Changes to a minibinder against a co-chaperone DjlA N-terminal domain-containing protein

The target is a co-chaperone DjlA N-terminal domain-containing protein from Sunxiuqinia.

Target sequence, possibly a single domain: MERRDYLIHQIQEMGAFLARLILRLKKEHQPAAQLKSVRVELEQELGQRLDDILFLEDQAFVAVLEEKLLSDDNMVQFASLLEQLGDVALDGETFFRQQIYYRKALVLLDFVEQKSQNYSMDRQQKMVDLRTKLNG

Starting binder sequence: MSKVEKILSRILELMESGKTNTEEFRAALAELEKEFPEMYDGFSGLAKKAEAGNISAIRRIAEIIRKYLRRQ

Backbone model:
């Protein structure tokens, strides 16, 4: 009970945390005002600055997140969080950050698809949506 | 052409000419950081890699700049 259930609990806690951040960004009337607080909370949970993770080469980026997020479902949730961060970055000055968020979200989803060997229509649709957002 | 477009076009020109390890490139990046800090913040990690000659970073920045300028 203790060891396996402890890990399952940690995975579920991370998933609930990510879902809460995503929901806050989706429901906020002024989501840009929430960006700083969301980033601070995320960095506290990850124990690392977000930009230090985001600017890693793709292989290192997924490796760090796989270790921190503990499950493929949480990796997909983190990609959804990155997509939402990109969605609220609408100003011309935030264009580069938006592009970085969308691309790294797609990198995570590609990794999960290759690793899982399982087909997921939801994941595929997210990947299509992200490719559309990246190409404009 | 707007000020941001002039700075980004200059950065792109230097990247396409292979002049990323130059004072000209560093000066163009510094001007972007000074005038449009939020935009620079969004890719500053890639910019540092591009100065060092990282081809992947150069290609990524150039692609994003081209997208931005095309939208204008």

All structures and binding outcomes here are computed predictions, with no measurements behind them.

The first candidate carries I65L in binder helix 4, where the isoleucine rests against target F96. In silico, I65L should lower affinity for the target. The binder can no longer be placed reliably, so its new contacts are unknown. Leucine has the same size but branches farther from the backbone, a shape that may fit poorly among the neighbours it has in the starting design.

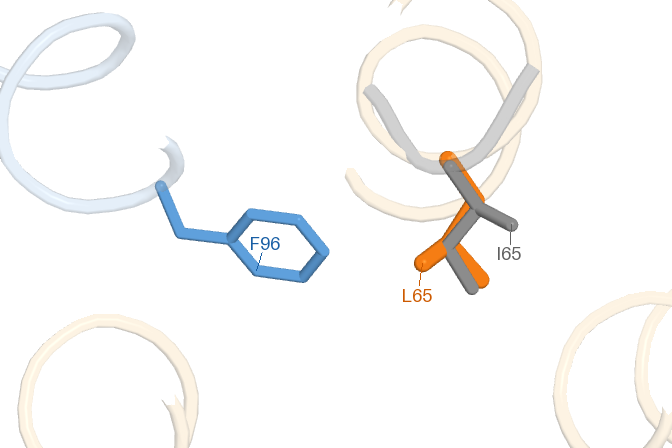
Binder change I65L is shown with the old side chain in gray, the new one in orange and target F96 in blue. Throughout, dashed lines are the polar contacts of just the one model drawn; the description keeps to bonds found in a majority of the models.

The next candidate makes I65V, replacing that same isoleucine beside target F96. The modelled interface after I65V is plausibly about as stable as before. Valine still reaches F96, which suggests that the extra carbon of isoleucine adds little. The starting design remains the current lead.

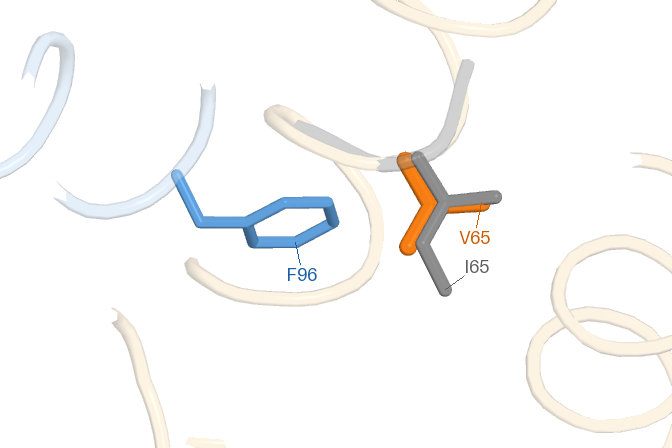
Binder change I65V is shown beside target F96.

F43Y adds a hydroxyl to a ring in binder helix 3 that also lies against target F96. The binder carrying F43Y is predicted to fall far short of the current lead in binding. No dependable bound arrangement emerges. One possible reason is that the hydroxyl ends up in a nonpolar space without a hydrogen-bond partner.

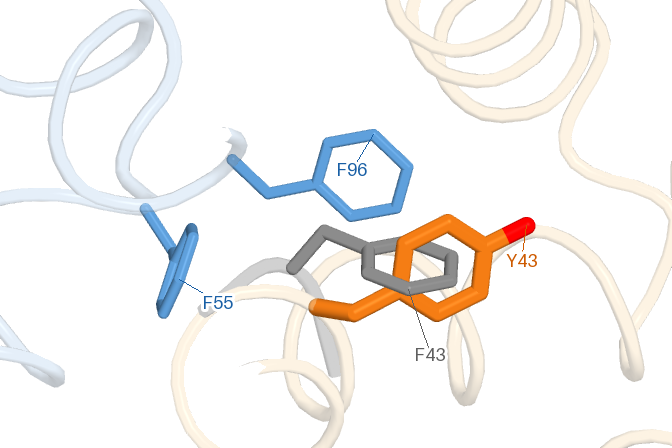
Binder change F43Y is shown with target F55 and F96.

D41W replaces a helix 3 aspartate that sits near target D51 and forms both a salt bridge and a backbone hydrogen bond with target R97. Here D41W sharply lowers predicted binding. The complex is too uncertain for contacts to be read. Tryptophan cannot form the salt bridge, and its bulk is probably hard to accommodate among these charged residues.

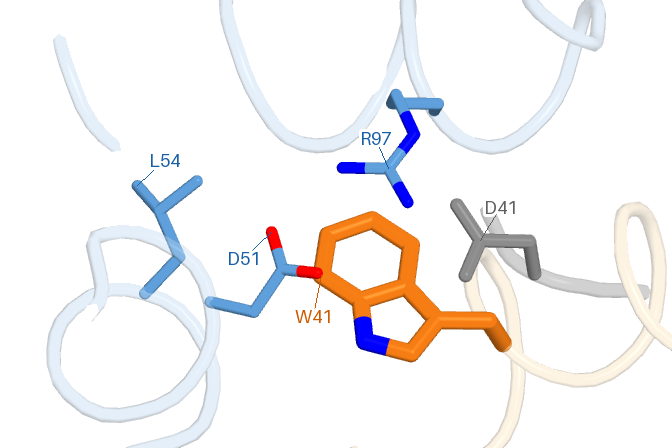
Binder change D41W is shown with target D51, L54 and R97.

M39L alters a helix 3 methionine that contacts target E93 and F96 and shares a backbone-to-backbone hydrogen bond with E93. The M39L change seems to hurt computed binding. Where the binder sits becomes unclear. A branched side chain may be less able than flexible methionine to follow this part of the surface.

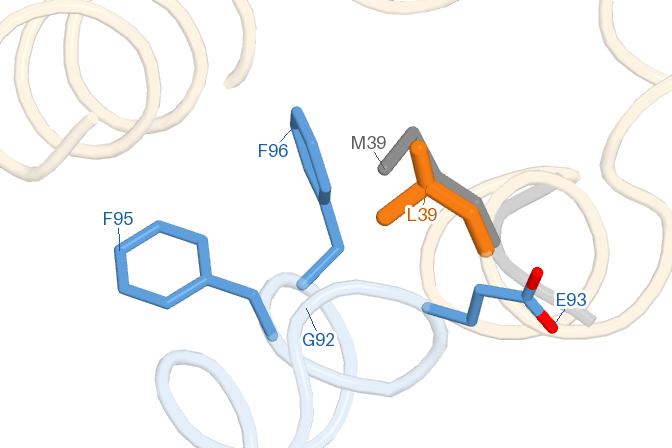
Binder change M39L is shown with target G92, E93, F95 and F96.

I64L changes a helix 4 isoleucine that meets target F95, F96 and Q99. Should the binder carry I64L, its affinity is expected to rise substantially. L64 keeps F96 and Q99 but leaves F95. Binder S56 gains a hydrogen bond to target E57, binder Y68 trades target G92 for F96, and binder I65 eases away from F96. The gain plausibly comes from a better seating of the whole helix. This candidate becomes the current lead.

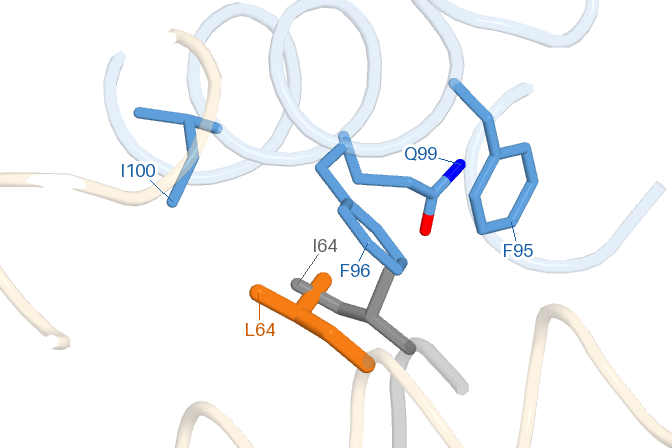
Binder change I64L is shown with target F95, F96, Q99 and I100.

With I64L in place, R60N removes a positive charge in helix 4 that lies close to the positive target R103. In silico, R60N should leave affinity about where it is. N60 only grazes R103, and the hydrogen bond from binder S56 to target E57 disappears. Any relief from repulsion may be offset by the lost contact. The current lead keeps R60.

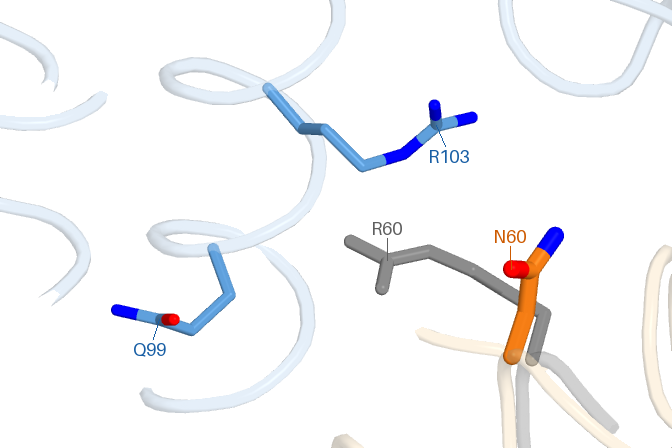
Binder change R60N is shown with target Q99 and R103.

The next candidate combines I65P and K67E in helix 4. Binder I65 now only brushes target F96, while K67 lies against target F95 and hydrogen-bonds to target Q99 and the backbone of L134. The modelled interface after these changes is plausibly far less stable. No trustworthy placement is found. Proline tends to break helices, and glutamate cannot donate lysine's hydrogen bonds, so either change or both could be responsible.

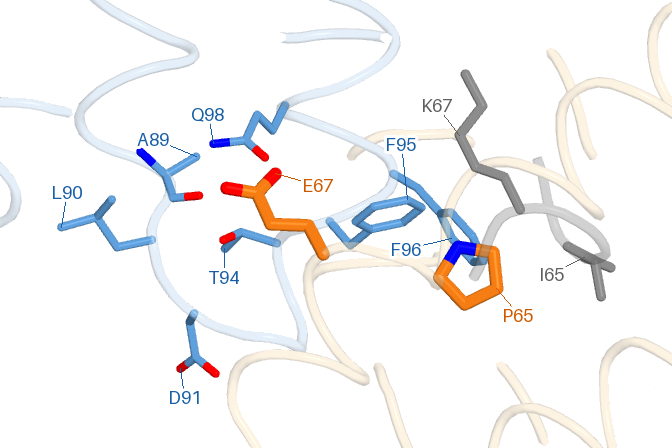
Binder changes I65P and K67E are overlaid on the earlier design's pose, with target residues including D91, T94, F95 and F96.

R60W puts a large aromatic ring in place of the binder arginine that faces target R103. The binder carrying R60W is predicted to outperform the current lead in binding. W60 lies against target I100, R103 and K104, and binder I65 regains target F96, although binder S56 loses its bond to target E57. Since asparagine also removes the charge and brings no gain, the benefit probably comes from the ring covering I100 and the long stems of the two basic residues. The current lead now carries R60W and I64L.

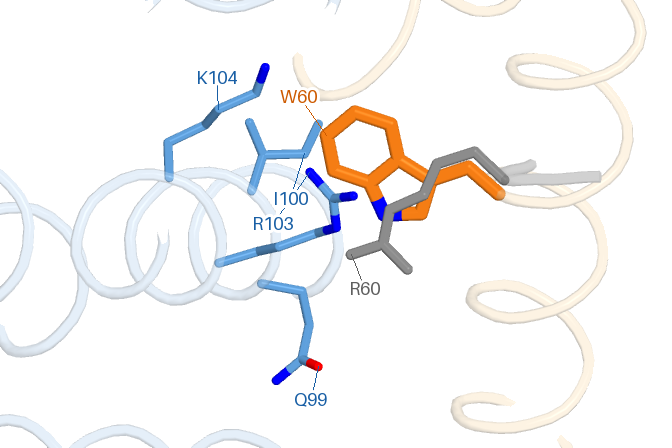
Binder change R60W is shown with target Q99, I100, R103 and K104.

D41E and I65L come together, changing the aspartate paired with target R97 and the isoleucine against target F96. Here the pair keeps predicted binding roughly steady. E41 retains the salt bridge, loses the backbone hydrogen bond and no longer sits close to target D51, while L65 still meets F96. I65L alone is unfavourable in the starting design, so either the altered helix 4 now accommodates it or D41E compensates. Neither change is kept.

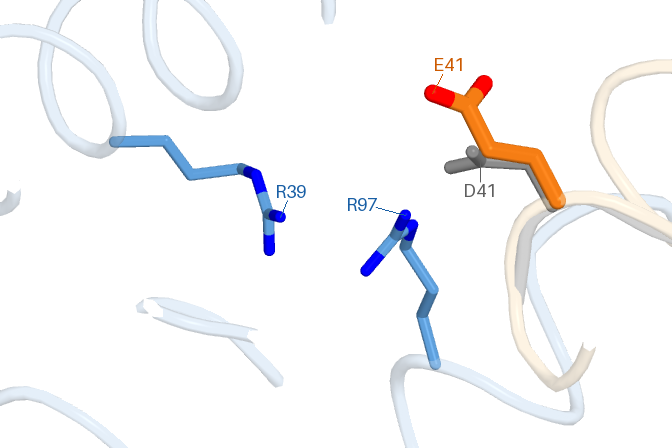
Binder change D41E is shown with target R39 and R97.

Another candidate pairs D41E with G42A in helix 3. Binder D41 bonds to target R97, and G42 makes only glancing contact with target F55, F96, R97 and I100. The combination seems to hurt computed binding. A42 presses against F96 and R97, while E41 lies near target D51 without a salt bridge. Binder M39 loses its backbone bond to target E93, and binder I65 loses F96. The added methyl may push helix 3 out of position, though this pair cannot separate the two changes.

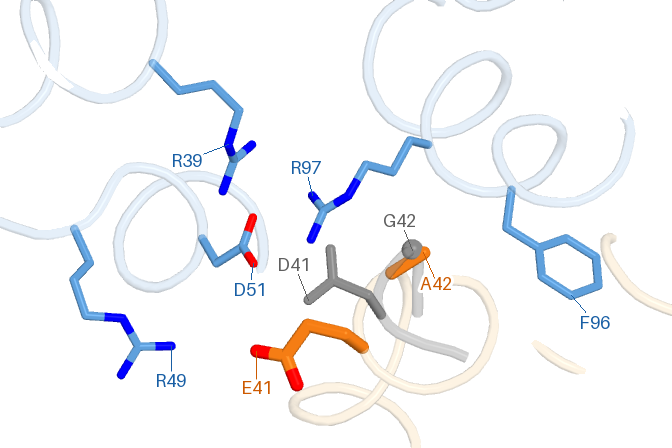
Binder changes D41E and G42A are shown with target R39, R49, D51, F96 and R97.

G42A is next combined with I65L, replacing the glycine that skims target F96 and its neighbours and the isoleucine that rests on F96. Should the binder carry both, its affinity is expected to fall. A42 again meets target F96 and R97, and L65 keeps F96, but the backbone bond between binder M39 and target E93 is again missing. Suspicion falls on the alanine shared with the previous candidate.

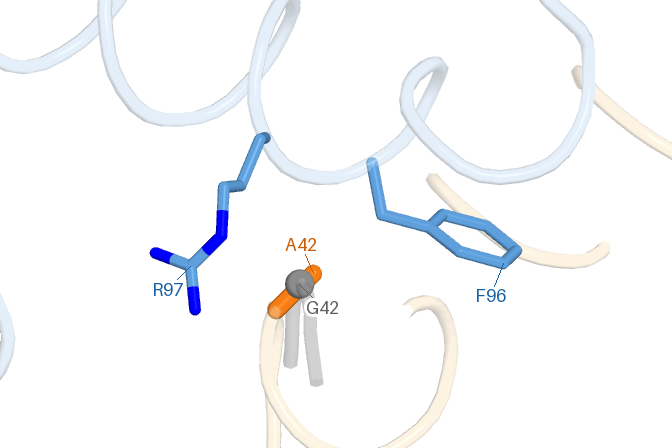
Binder change G42A is shown with target F96 and R97.

F43R exchanges the helix 3 phenylalanine against target F96 for a charged side chain. In silico, F43R should greatly lower affinity for the target. The binder finds no well-defined position. Together with F43Y, this suggests that the site beside F96 tolerates polar groups poorly.

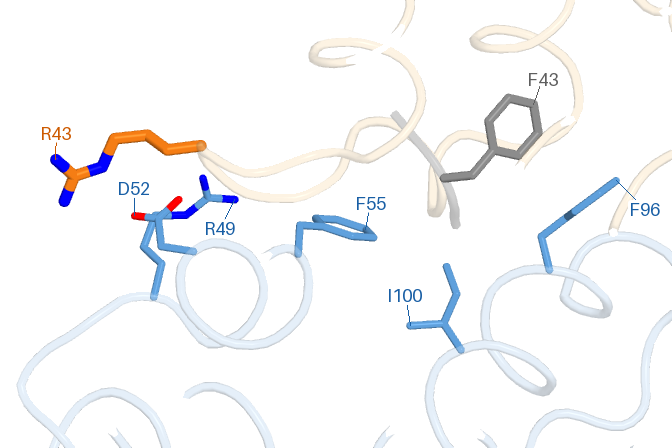
Binder change F43R is overlaid on the earlier design's pose, with target R49, D52, F55, F96 and I100.

G42A now appears alone, at the glycine lying lightly against target F55, F96, R97 and I100. The modelled interface after G42A is plausibly less stable. A42 contacts F96 and R97 and binder L64 reaches I100, but binder I65 loses F96. The alanine is therefore enough to cause a predicted loss, even with the backbone bond of binder M39 intact. Glycine probably lets helix 3 approach closely, and a methyl may add contact locally while spoiling the wider fit.

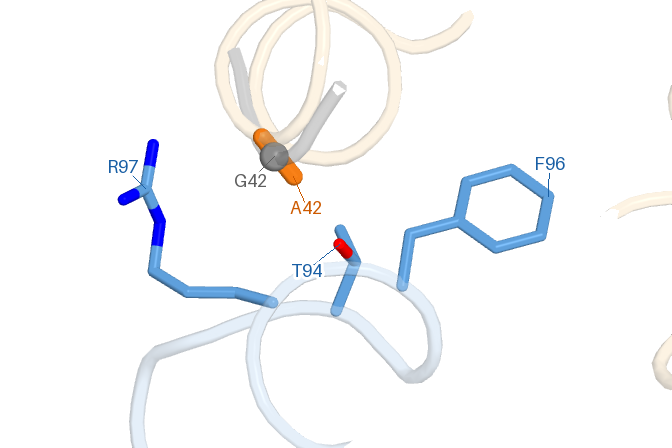
Binder change G42A is shown with target T94, F96 and R97.

D41R and Y68Q replace the aspartate paired with target R97 and a helix 4 tyrosine lying across target F95 and F96. The binder carrying both is predicted to bind far more weakly than the current lead. R41 keeps the backbone hydrogen bond to R97 but has no salt bridge, and Q68 still touches both rings. Binder L8 loses F96, and binder M39 loses its backbone bond to target E93. Charge reversal beside R97 and the loss of an aromatic ring are both credible causes.

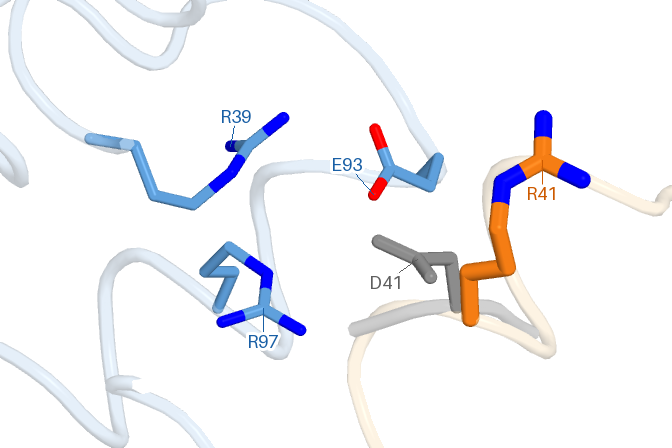
Binder change D41R is shown with target R39, E93 and R97.

L8F enlarges the leucine through which binder helix 1 reaches target F96. Here L8F markedly lowers predicted binding. F8 still touches F96, but binder M39 loses its backbone bond to target E93, and binder E38 is no longer near target D91 and E93. The larger ring may wedge the start of helix 3 away from that target loop.

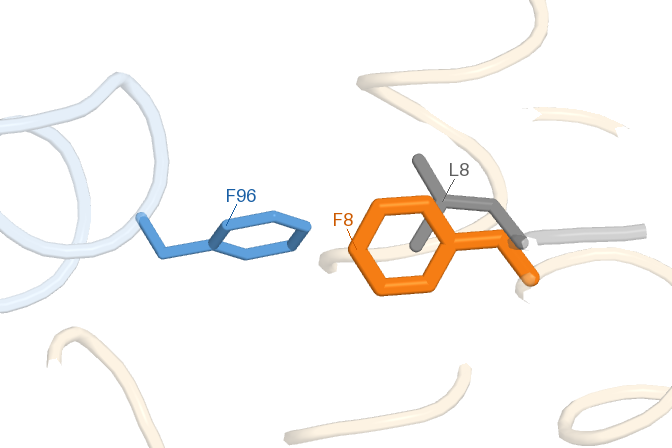
Binder change L8F is shown beside target F96.

The next candidate makes L14I in helix 1 and I61L in helix 4, where neither original residue has a consistent contact with the target. The pair seems to help computed binding. The new residues also make no steady contact, while binder E38 gains packing against target E93. These contacts do not readily explain the result. An adjustment within the binder is possible, and neither change can be credited alone. Both join the current lead.

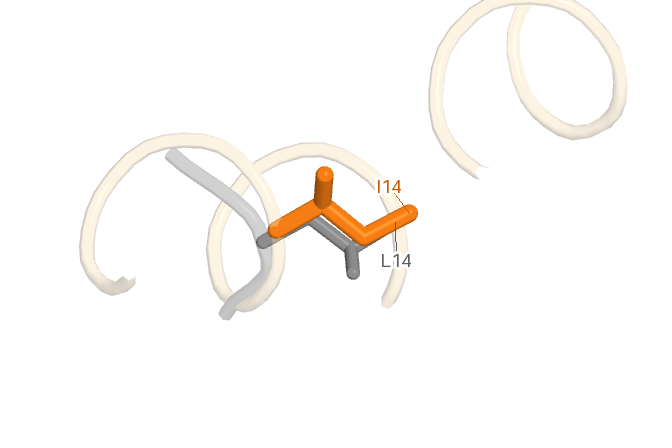
Binder change L14I is shown, with no target residue near enough to draw.

E38K and M39K place two lysines in helix 3. Binder E38 contacts target E93 and T94, makes a backbone hydrogen bond to E93 and sits near the negative charges of target D91 and E93. Binder M39 touches target E93 and F96 and has its own backbone bond to E93. Should the binder carry both changes, its affinity is expected to hold about steady. K38 scarcely reaches E93, and K39 keeps only F96. A better charge match may balance the lost contacts, with lysine's unbranched stem standing in for methionine. The current lead stays unchanged.

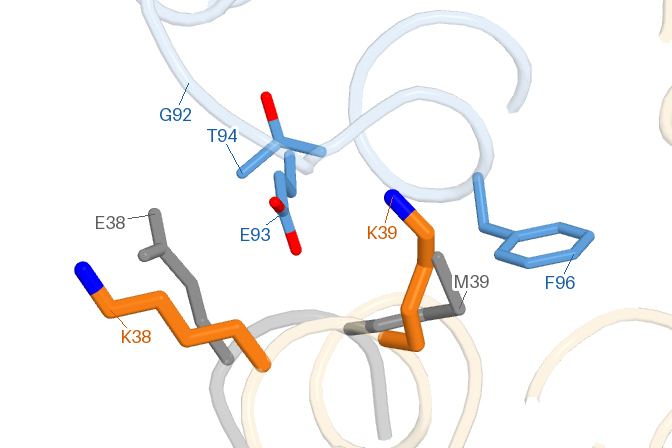
Binder changes E38K and M39K are shown with target G92, E93, T94 and F96.

The best design overall carries L14I, R60W, I61L and I64L. It is predicted to bind far better than the starting design, and its interface is modelled with confidence.

Final binder sequence: MSKVEKILSRILEIMESGKTNTEEFRAALAELEKEFPEMYDGFSGLAKKAEAGNISAIRWLAELIRKYLRRQ

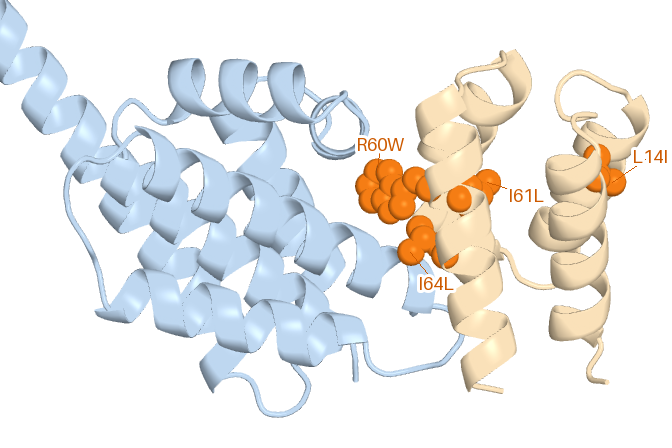
The whole final complex is shown with the target in pale blue, the binder in pale orange and the side chains that differ from the start as orange spheres.

For this target, the predictions favour a closely fitted, largely nonpolar cradle around target F96, built from binder L8, M39, F43, L64, I65 and Y68. Shape matters as well as hydrophobicity: leucine is strongly preferred to isoleucine at binder position 64 and to phenylalanine at 8, and phenylalanine does best of the residues tried at 43. Position 65 is more forgiving, accepting valine and, in one combination, leucine. Tryptophan at binder position 60 extends the covered surface over target I100, R103 and K104. Away from the interface, binder I14 and L61 are favoured as a pair.

Around that centre, the predictions favour an acidic residue at binder position 41 to pair with target R97, and glycine at 42. The best model also keeps binder K67, Y68 and R71 against target F95, with K67 hydrogen-bonded to target Q99 and both basic residues to the backbone of target L134. Binder L46 and K49 cover target F55, though their importance is untested. Binder positions 38 and 39 meet the target loop around E93 and accept a pair of lysines without gain.

The predictions argue against polar groups at binder position 43, extra bulk at 8 or 42, leucine at 39 and tryptophan at 41. They also disfavour I65P with K67E and D41R with Y68Q, although that evidence applies only to the pairs.